# Fitting an antibody to a patch of tryptophans and charges

The site on this glyoxalase/fosfomycin resistance/dioxygenase domain-containing protein posed a mixed chemical problem. Tryptophans and a proline lay beside acidic and basic residues, so an antibody Fv had to cover a greasy surface without burying unpaired charges. All structures and outcomes here were predicted by a model, and none was measured.

Target: MNIYTTFGTNDLTRAVRFYDAVFAVLDQPRLPDWPEGWAGWGQDYDNGTGFWVCAPFDGSPASTGNGTMVGFPAKNAAQVRAFHAAGLAHGGTDAGGPGTRPYYGPDFYVAYLRDPDGNKISCFYYHYDPATDAGA

Starting Fv: VH: EVQLQQSGAELVKPGASVKLSCTASGFTYTFYYMHWVKQRPEQGLEWIGRIDMGLGETKYDPKFQGKATITADTSSNAAYLQLSSLTSEDTAVYFCARLGEDGSYWGQGTLVTVSS VL: DIVLTQSPASLAVSLGQRATISCRASESVVFLGMDLLHWYQQKPGQPPKLLIYRASNLESGIPTRFSGSGSRTDFTLTINPVEADDVATYYCQQGVMSRRAFGGGTKLEIK

Modelled complex:
Amino acid sequence: MNIYTTFGTNDLTRAVRFYDAVFAVLDQPRLPDWPEGWAGWGQDYDNGTGFWVCAPFDGSPASTGNGTMVGFPAKNAAQVRAFHAAGLAHGGTDAGGPGTRPYYGPDFYVAYLRDPDGNKISCFYYHYDPATDAGA
Amino acid sequence: EVQLQQSGAELVKPGASVKLSCTASGFTYTFYYMHWVKQRPEQGLEWIGRIDMGLGETKYDPKFQGKATITADTSSNAAYLQLSSLTSEDTAVYFCARLGEDGSYWGQGTLVTVSS
Amino acid sequence: DIVLTQSPASLAVSLGQRATISCRASESVVFLGMDLLHWYQQKPGQPPKLLIYRASNLESGIPTRFSGSGSRTDFTLTINPVEADDVATYYCQQGVMSRRAFGGGTKLEIK
């Protein structure tokens, strides 16, 4: 399934600074050449797939949807921790620190943030083995 | 109402530099591009480049790389186009513009004449 | 890079007749379902004036005798009926890339 997602922002410059920082951890540079008012990261902009931030289409202030969250895969637990730290350093807020959760399997390593507009995101790695995590 | 006011006409000698200004009013966001467009006498429109007024990031057409430098001052809501090493090929009207998806706004144009 | 090819380069039309101007893009100008192709009119000594945005949307204050159609890579500006005030050069412009390519222009004259 190739999908695209959009999150609304009330301040695109601020949102771009946040997402540039967290996606740099995942080796996902901002897509270089997109229409005014849009910023995107991820796979192939020709198909429109990826993660986008923009102002809401109807011109009203952006708001968050309760229960909405977009998760981004990491290559290891160290990237999950670095993603979380980068977000906190660039205007995000903590929504759940890096680690496993009792209500998920022991091999699911995840961190949660809210971006500067309050949108919830996660970064995750599903092959977590604490025996191989030098930072554990 | 969005308005773009450009600086006045310039008469300059070959080899000199010139800096043109474009001041915007009526914009309420920090996430717009200011574009610069060149038009030689009786010729078409040539896109020079743009600056993101919020981030300060620029992009240029390869033809203008090294010729044009675009800067901005967000406190005055102004963008600038500097042209270096002027030749007769640089004689043109230069427009600033916002070229959005559902509307556009253009400055009145600034004539630059390069004459020895 | 998206190259925009306009045809014809010049066009002479009788008053009251239909003028049709074509713009072809080398790549799709669609972004998330929107055709980001715009049409401008320019008269000598004036900046370009927006006529049609996003392929078919008439800008405020533009007469309904101007219309746009097409999608993806092939677009048409239609002026019907042509009036004397329509003597101008017409440009298409794509907005998909922050690099805003323009077509080469089509000069409209009354014959």
């Amino acid at each position: 399934m190739n999908i695209y997602t959009t999150f609304g922002t009330n301040d695109l410059t601020r949102a771009v600074r946040f997402y540039d920082a967290v996606f740099a951890v995942l080796d996902q540079p901002r897509l270089p050449d997109w229409p005014e008012g849009w910023a995107g990261w991820g796979q192939d902009y020709d198909n429109g797939t990826g993660f986008w931030v923009c102002a809401p289409f109807d011109g009203s202030p952006a708001s968050t949807g309760n229960g909405t969250m977009v998760g981004f895969p990491a290559k290891n637990a160290a990237q999950v921790r670095a993603f979380h730290a980068a977000g906190l350093a660039h205007g995000g807020t903590d929504a759940g620190g890096p680690g496993t959760r009792p209500y998920y399997g022991p091999d699911f390593y995840v961190a949660y943030l809210r971006d500067p507009d309050g949108n919830k995101i996660s970064c995750f790695y599903y092959h977590y083995d604490p025996a191989t995590d030098a930072g554990a | 109402e969005v308005q773009l006011q450009q600086s006045g006409a310039e008469l300059v000698k070959p080899g000199a530099s010139v800096k043109l200004s474009c001041t915007a009013s009526g914009f309420t966001y920090t996430f717009y591009y200011m574009h610069w467009v060149k038009q030689r006498p009786e010729q078409g429109l040539e896109w020079i480049g743009r600056i993101d007024m919020g981030l300060g990031e620029t992009k240029y057409d390869p033809k203008f790389q090294g010729k044009a430098t675009i800067t901005a001052d967000t406190s005055s809501n102004a963008a600038y186009l500097q042209l270096s090493s002027l030749t007769s090929e640089d004689t043109a009207v230069y427009f600033c513009a916002r070229l959005g998806e559902d509307g556009s706004y253009w400055g009145q144009g600034t004539l630059v004449t390069v004459s020895s | 890079d998206i190259v925009l090819t306009q045809s014809p380069a010049s066009l002479a039309v009788s008053l009251g007749q239909r003028a049709t101007i074509s713009c072809r893009a080398s790549e799709s100008v669609v972004f998330l379902g929107m055709d980001l192709l715009h049409w401008y009119q320019q008269k000598p000594g004036q900046p370009p004036k927006l006529l049609i945005y996003r392929a078919s949307n008439l800008e405020s204050g533009i007469p309904t005798r101007f219309s746009g159609s097409g999608s993806r890579t092939d677009f048409t500006l239609t002026i019907n009926p042509v009036e004397a005030d329509d003597v101008a050069t017409y440009y298409c412009q794509q907005g998909v890339m922050s690099r805003r390519a323009f077509g080469g222009g089509t000069k409209l004259e009354i014959k």

Numbering runs sequentially along each chain. Binder residues are marked HC (heavy chain) or LC (light chain), and unmarked residues belong to the target.

At the start, LC Phe31 rested against the target's Trp34, Pro35, Trp38 and Trp52, while HC Tyr33 hydrogen-bonded to Trp34 and Glu36. Salt bridges joined HC Glu57 to Arg30, HC Lys59 to Asp33 and HC Arg98 to Glu36. Each design was built from and compared with the best so far, called the reference.

## 1. HC Glu57Ala/Glu101Ser and LC Ser98Arg

The calculation disfavored these swaps. HC Glu57 had paired with Arg30, HC Glu101 had grazed Pro35 and Trp38, and LC Ser98 had leaned on Asp33. No reliable binding geometry emerged, so the removed salt bridge was only one possible cause.

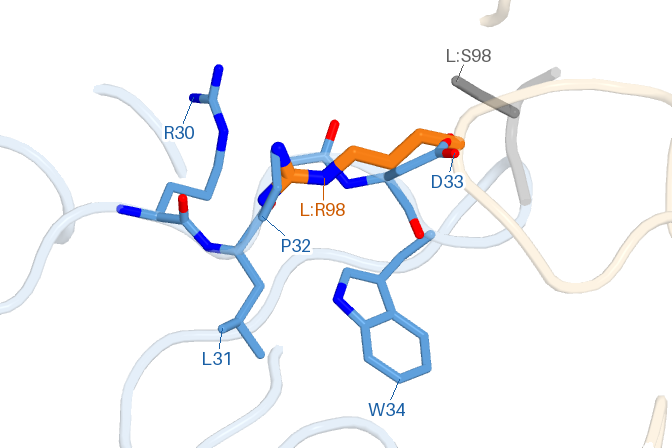
LC Ser98Arg laid onto the earlier pose, with the old side chain gray, the new one orange and target residues Arg30 through Trp34 blue. Here and below, any dashes link polar atoms that lie close in one sampled model; the description keeps to bonds found in a majority of the models.

## 2. HC Thr30His

Predicted affinity hardly moved, and the swap was not kept. Threonine had only brushed Thr13, and histidine found no lasting partner. HC Leu55 also lost its contact with Arg17, at little apparent cost.

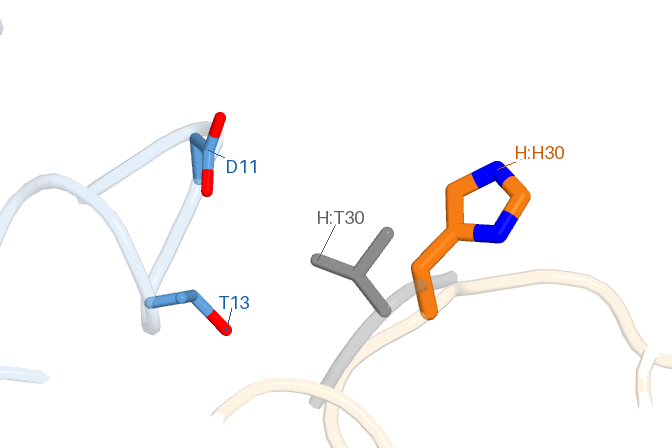
HC Thr30His beside target Asp11 and Thr13.

## 3. HC Thr30Pro and LC Phe31Trp/Leu32Arg

This combination was a predicted loss. LC Phe31 had occupied the tryptophan patch, LC Leu32 had met Tyr4, Trp38 and Gly48, and HC Thr30 had been peripheral. The design could not be placed confidently. Extra bulk and charge may have suited the patch poorly, or proline may have strained its loop.

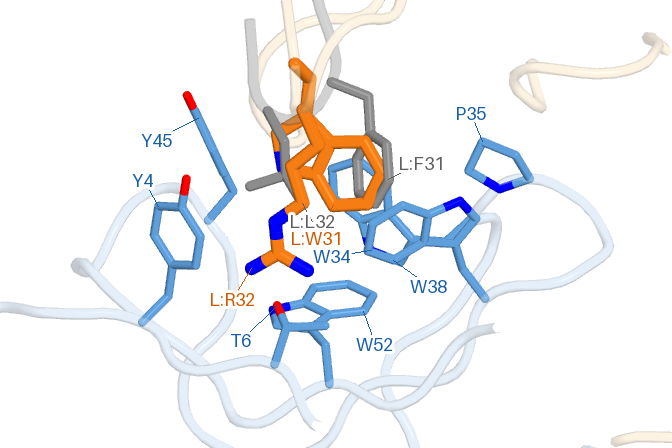
LC Phe31Trp/Leu32Arg with target Tyr4, Trp34, Trp38 and Trp52.

## 4. HC Glu57Trp

Predicted affinity fell. The glutamate had sat near the like-charged Asp20 but also paired with Arg30. The new pose was uncertain, though losing that pair or accommodating a large ring plausibly outweighed any relief from repulsion.

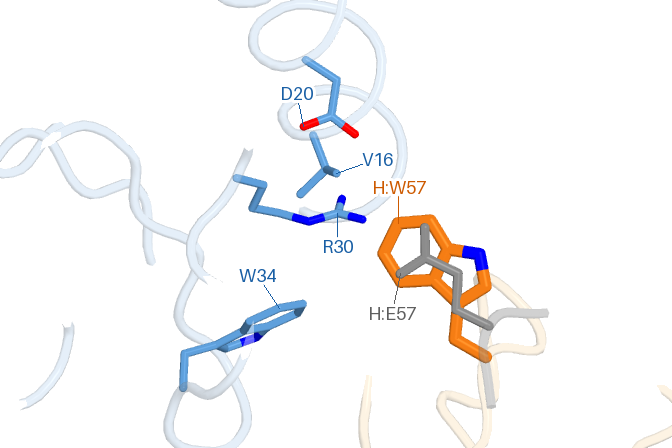
HC Glu57Trp among target Val16, Asp20, Arg30 and Trp34.

## 5. HC Phe31Tyr/Arg98Lys

These swaps were expected to hurt. HC Phe31 had touched Leu12, and HC Arg98 had lain against Glu36 in a salt bridge. Lysine keeps the charge but lacks arginine's flat, many-donor head, which may have mattered. With no dependable pose, neither swap could be singled out.

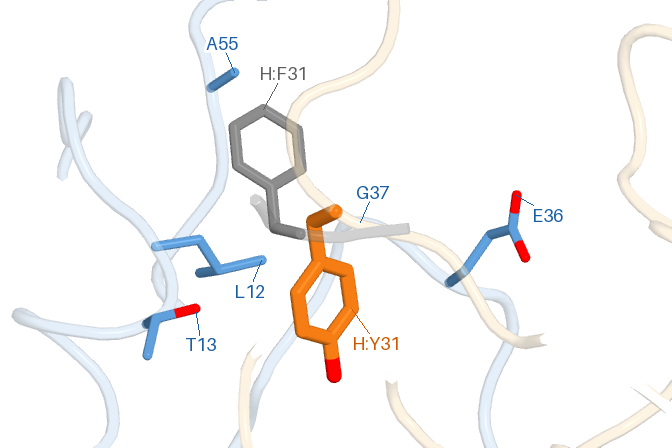
HC Phe31Tyr near target Leu12, Thr13, Glu36 and Gly37.

## 6. HC Glu101Thr and LC Leu32Phe

Predicted affinity rose, making this the new reference. LC Phe32 kept leucine's contacts with Tyr4 and Trp38 and reached Trp52 in place of Gly48. HC Thr101 still grazed Pro35, but no longer Trp38. An added ring among aromatics could have helped, as could removing a charge beside them.

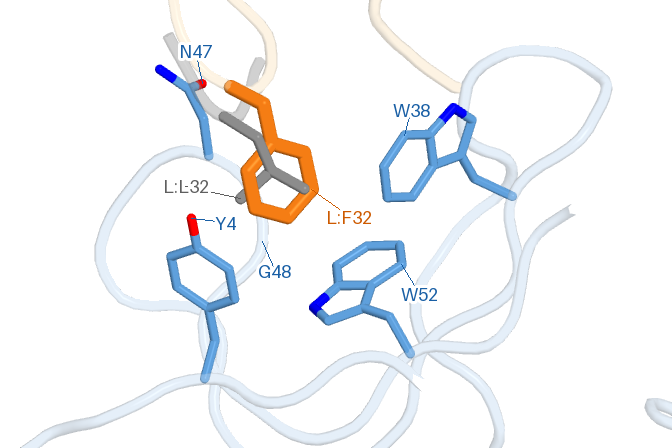
LC Leu32Phe with target Tyr4, Trp38, Gly48 and Trp52.

## 7. LC Val96Ala/Arg99Lys

The calculation was indifferent, so the reference stood. LC Val96 had nestled against Trp34, whereas alanine only skimmed Asp33, Trp34 and Pro35. LC Lys99 came lightly against Asp33, where arginine had lacked a steady contact. A salt bridge from HC Arg50 to Asp33 disappeared.

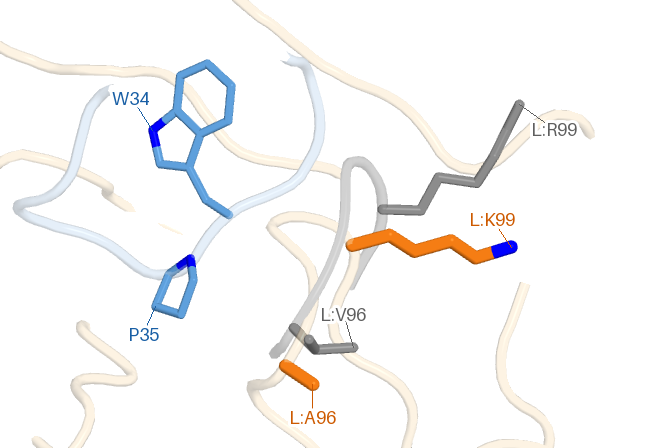
LC Val96Ala/Arg99Lys beside target Trp34 and Pro35.

## 8. HC Tyr32Lys and LC Phe31Leu

A large predicted loss followed. HC Tyr32 had lain against Glu36, and LC Phe31 against the proline and tryptophans. Without those rings, the model found no convincing arrangement. Leucine probably filled the aromatic patch less well, although the lysine may have shared the blame.

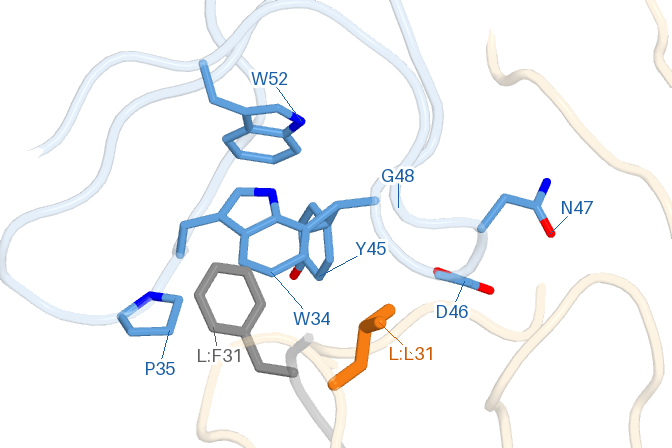
LC Phe31Leu with target Trp34, Pro35, Tyr45 and Trp52.

## 9. HC Phe31Tyr and LC Val30Thr/Met97Arg

This design was favored by the calculation and became the reference. LC Met97 had barely reached Asp33, but arginine hydrogen-bonded to its backbone and lay along both Asp33 and Trp34. A long cation suits an acid beside an aromatic ring, though no design isolated this swap.

HC Tyr31 kept Leu12 but gave up Asp11, LC Thr30 brushed Tyr45 instead of Asn47, and the HC Arg50 salt bridge was lost. The tyrosine's presence here hinted that HC Arg98Lys had been the trouble in design 5.

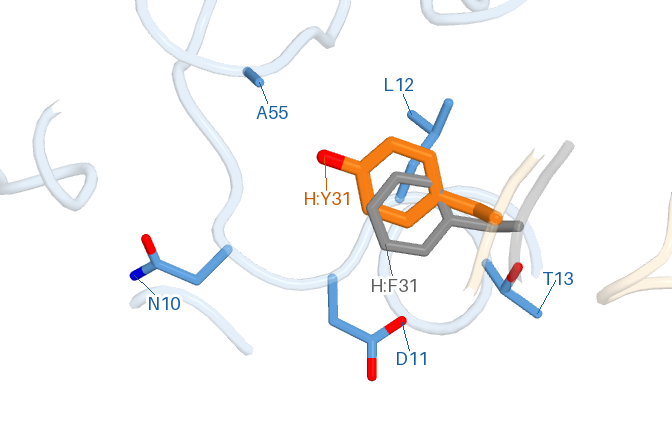
HC Phe31Tyr near target Asp11, Leu12 and Thr13.

## 10. LC Thr30Ile/Leu36Lys/Arg100Gly

Predicted affinity fell sharply. LC Leu36 had covered Pro35 and LC Thr30 had grazed Tyr45, but neither replacement held a contact. HC Gly54 and HC Leu55 also let go of Arg17. Putting a charge in place of hydrophobic cover was a likely cost. LC position 100 had no steady partner before or after, but glycine might have loosened its loop.

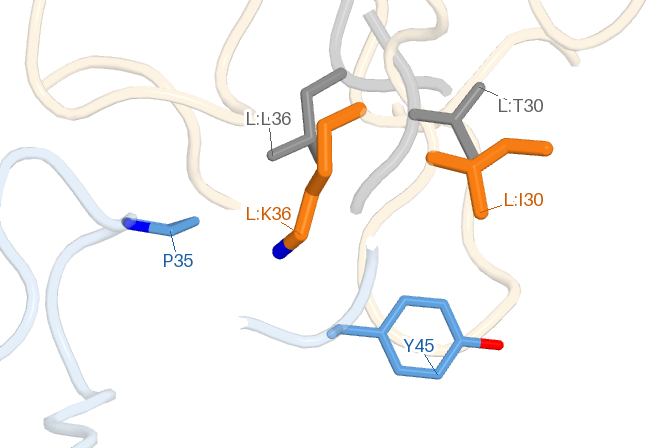
LC Thr30Ile/Leu36Lys with target Pro35 and Tyr45.

## 11. HC Gly100Ala

One added methyl group brought a predicted gain and was carried forward. Like glycine, alanine only brushed Glu36. Elsewhere, HC Tyr33 settled against Pro35 and HC Arg50 regained its bridge to Asp33, while HC Gly54 and HC Leu55 lost Arg17. Alanine restricts backbone motion, so it may have acted by steadying the loop.

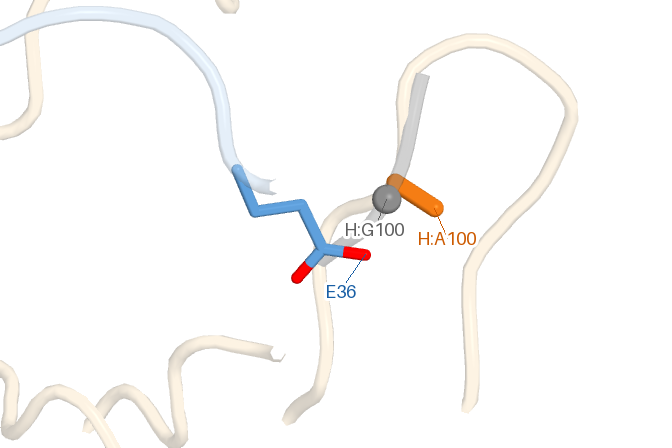
HC Gly100Ala beside target Glu36.

## 12. LC Val96Ala/Arg99Lys

On the newer reference, the calculation disfavored this pair. LC Ala96 kept valine's faint contacts, and LC Lys99 turned a light touch on Asp33 into a backbone hydrogen bond. However, HC Arg50 lost Asp33 and LC Arg97 came off Trp34. That LC arginine had been absent in design 7, perhaps explaining the different outcomes.

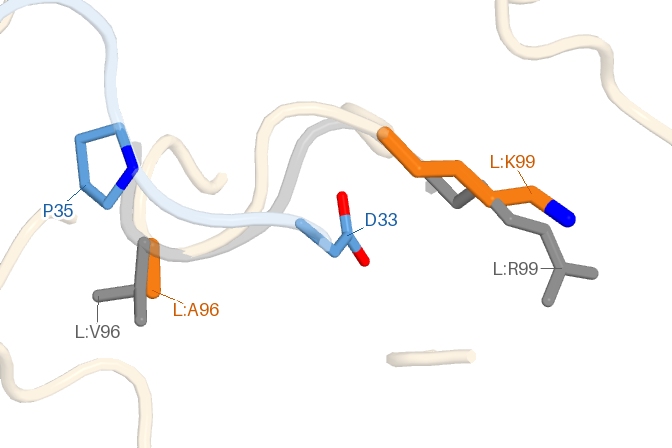
LC Val96Ala/Arg99Lys near target Asp33 and Pro35.

## 13. HC Thr30Asn/Met34Leu and LC Gly95Ala

Together, these were expected to hurt. HC Asn30 gained a backbone hydrogen bond to Thr13, HC position 34 still had no steady contact, and LC Ala95 grazed Pro35 as glycine had. HC Tyr33 lost its packing against Pro35, which may have outweighed the new bond.

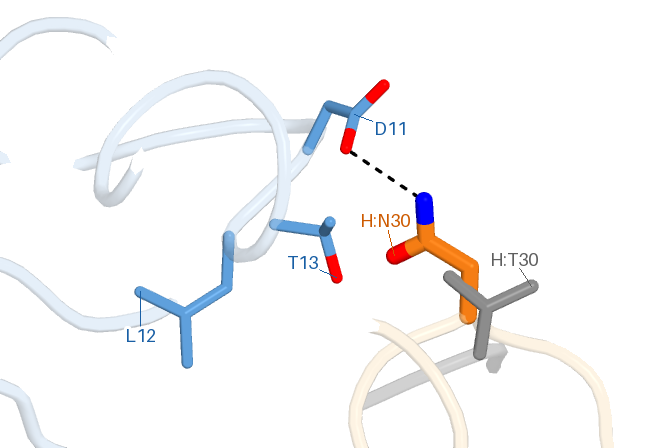
HC Thr30Asn with target Asp11, Leu12 and Thr13.

## 14. LC Asp35Gln

The result was a predicted loss. Neither side chain engaged the target steadily, and HC Leu55 even regained Arg17, so the contacts did not explain it.

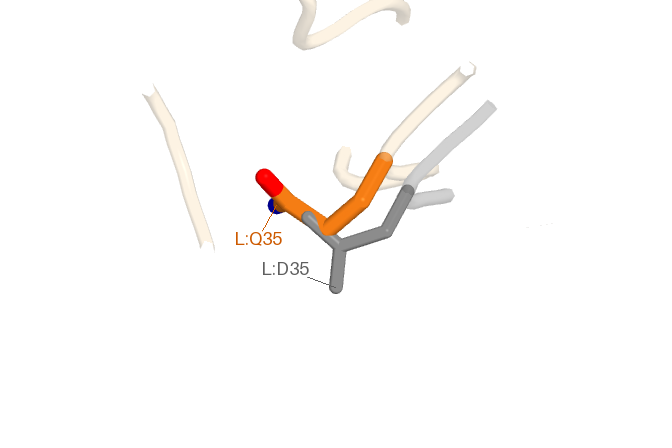
LC Asp35Gln, with no target residue close enough to draw.

## 15. HC Thr30Asn/Gly103Ser and LC Val96Ala

Predicted affinity fell with this trio. HC Asn30 again bonded to Thr13, HC position 103 remained unengaged, and LC Ala96 skimmed Tyr45 rather than Trp34. LC Ser98 gained packing and a backbone hydrogen bond with Asp33, and HC Leu55 reached Arg17. Yet HC Arg50 lost Asp33 and LC Arg97 lost Trp34, as in design 12, suggesting that those contacts mattered more.

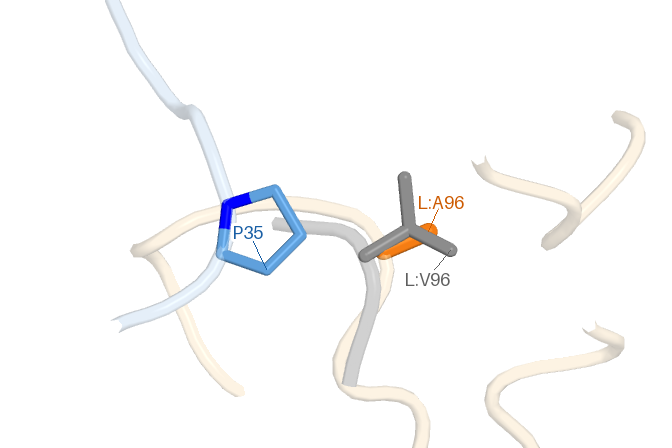
LC Val96Ala beside target Pro35.

## 16. LC Gly95Ala

Alone, this swap was disfavored by the calculation. Its slight contact with Pro35 persisted, but HC Arg50 lost its bridge to Asp33, HC Arg98 its packing against Glu36, and LC Arg97 its hold on Trp34. The loop may have needed glycine's small size or flexibility, which could also account for design 13.

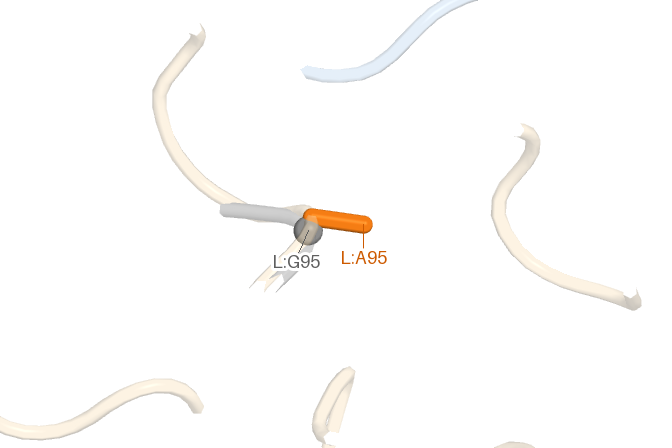
LC Gly95Ala, with no target residue near enough to show.

## What the predictions favored

Design 11 was the overall best, a large predicted gain over the start, with an interface modelled at moderate confidence. It carried HC Phe31Tyr/Gly100Ala/Glu101Thr and LC Val30Thr/Leu32Phe/Met97Arg.

Final Fv: VH: EVQLQQSGAELVKPGASVKLSCTASGFTYTYYYMHWVKQRPEQGLEWIGRIDMGLGETKYDPKFQGKATITADTSSNAAYLQLSSLTSEDTAVYFCARLATDGSYWGQGTLVTVSS VL: DIVLTQSPASLAVSLGQRATISCRASESVTFFGMDLLHWYQQKPGQPPKLLIYRASNLESGIPTRFSGSGSRTDFTLTINPVEADDVATYYCQQGVRSRRAFGGGTKLEIK

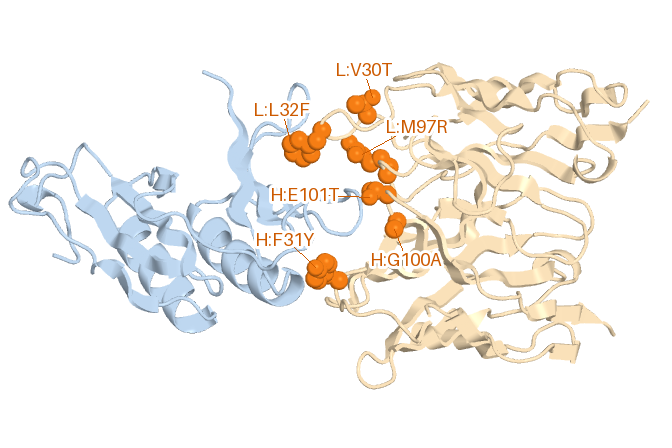
The final complex, with the target pale blue, the binder pale orange and side chains changed from the start as orange spheres.

The predictions favored hydrophobic cover over the target's tryptophan patch, with phenylalanines at LC 31 and 32 and leucine at LC 36 against Pro35. HC Tyr33 held the stretch from Trp34 to Glu36, while HC Tyr31 and HC Leu55 met the nearby helix. Around these, the preferred side chains matched the target's charges: arginines at HC 50 and LC 97 for Asp33, arginine at HC 98 for Glu36, and glutamate at HC 57 for Arg30.

Residues with little direct contact counted too, as single swaps favored alanine at HC 100, glycine at LC 95 and aspartate at LC 35. Tryptophan at HC 57 was disfavored on its own. Combined swaps argued, less directly, against resizing LC Phe31, putting positive charge at LC 32 or 36, or trimming LC Val96 once LC Arg97 was in place.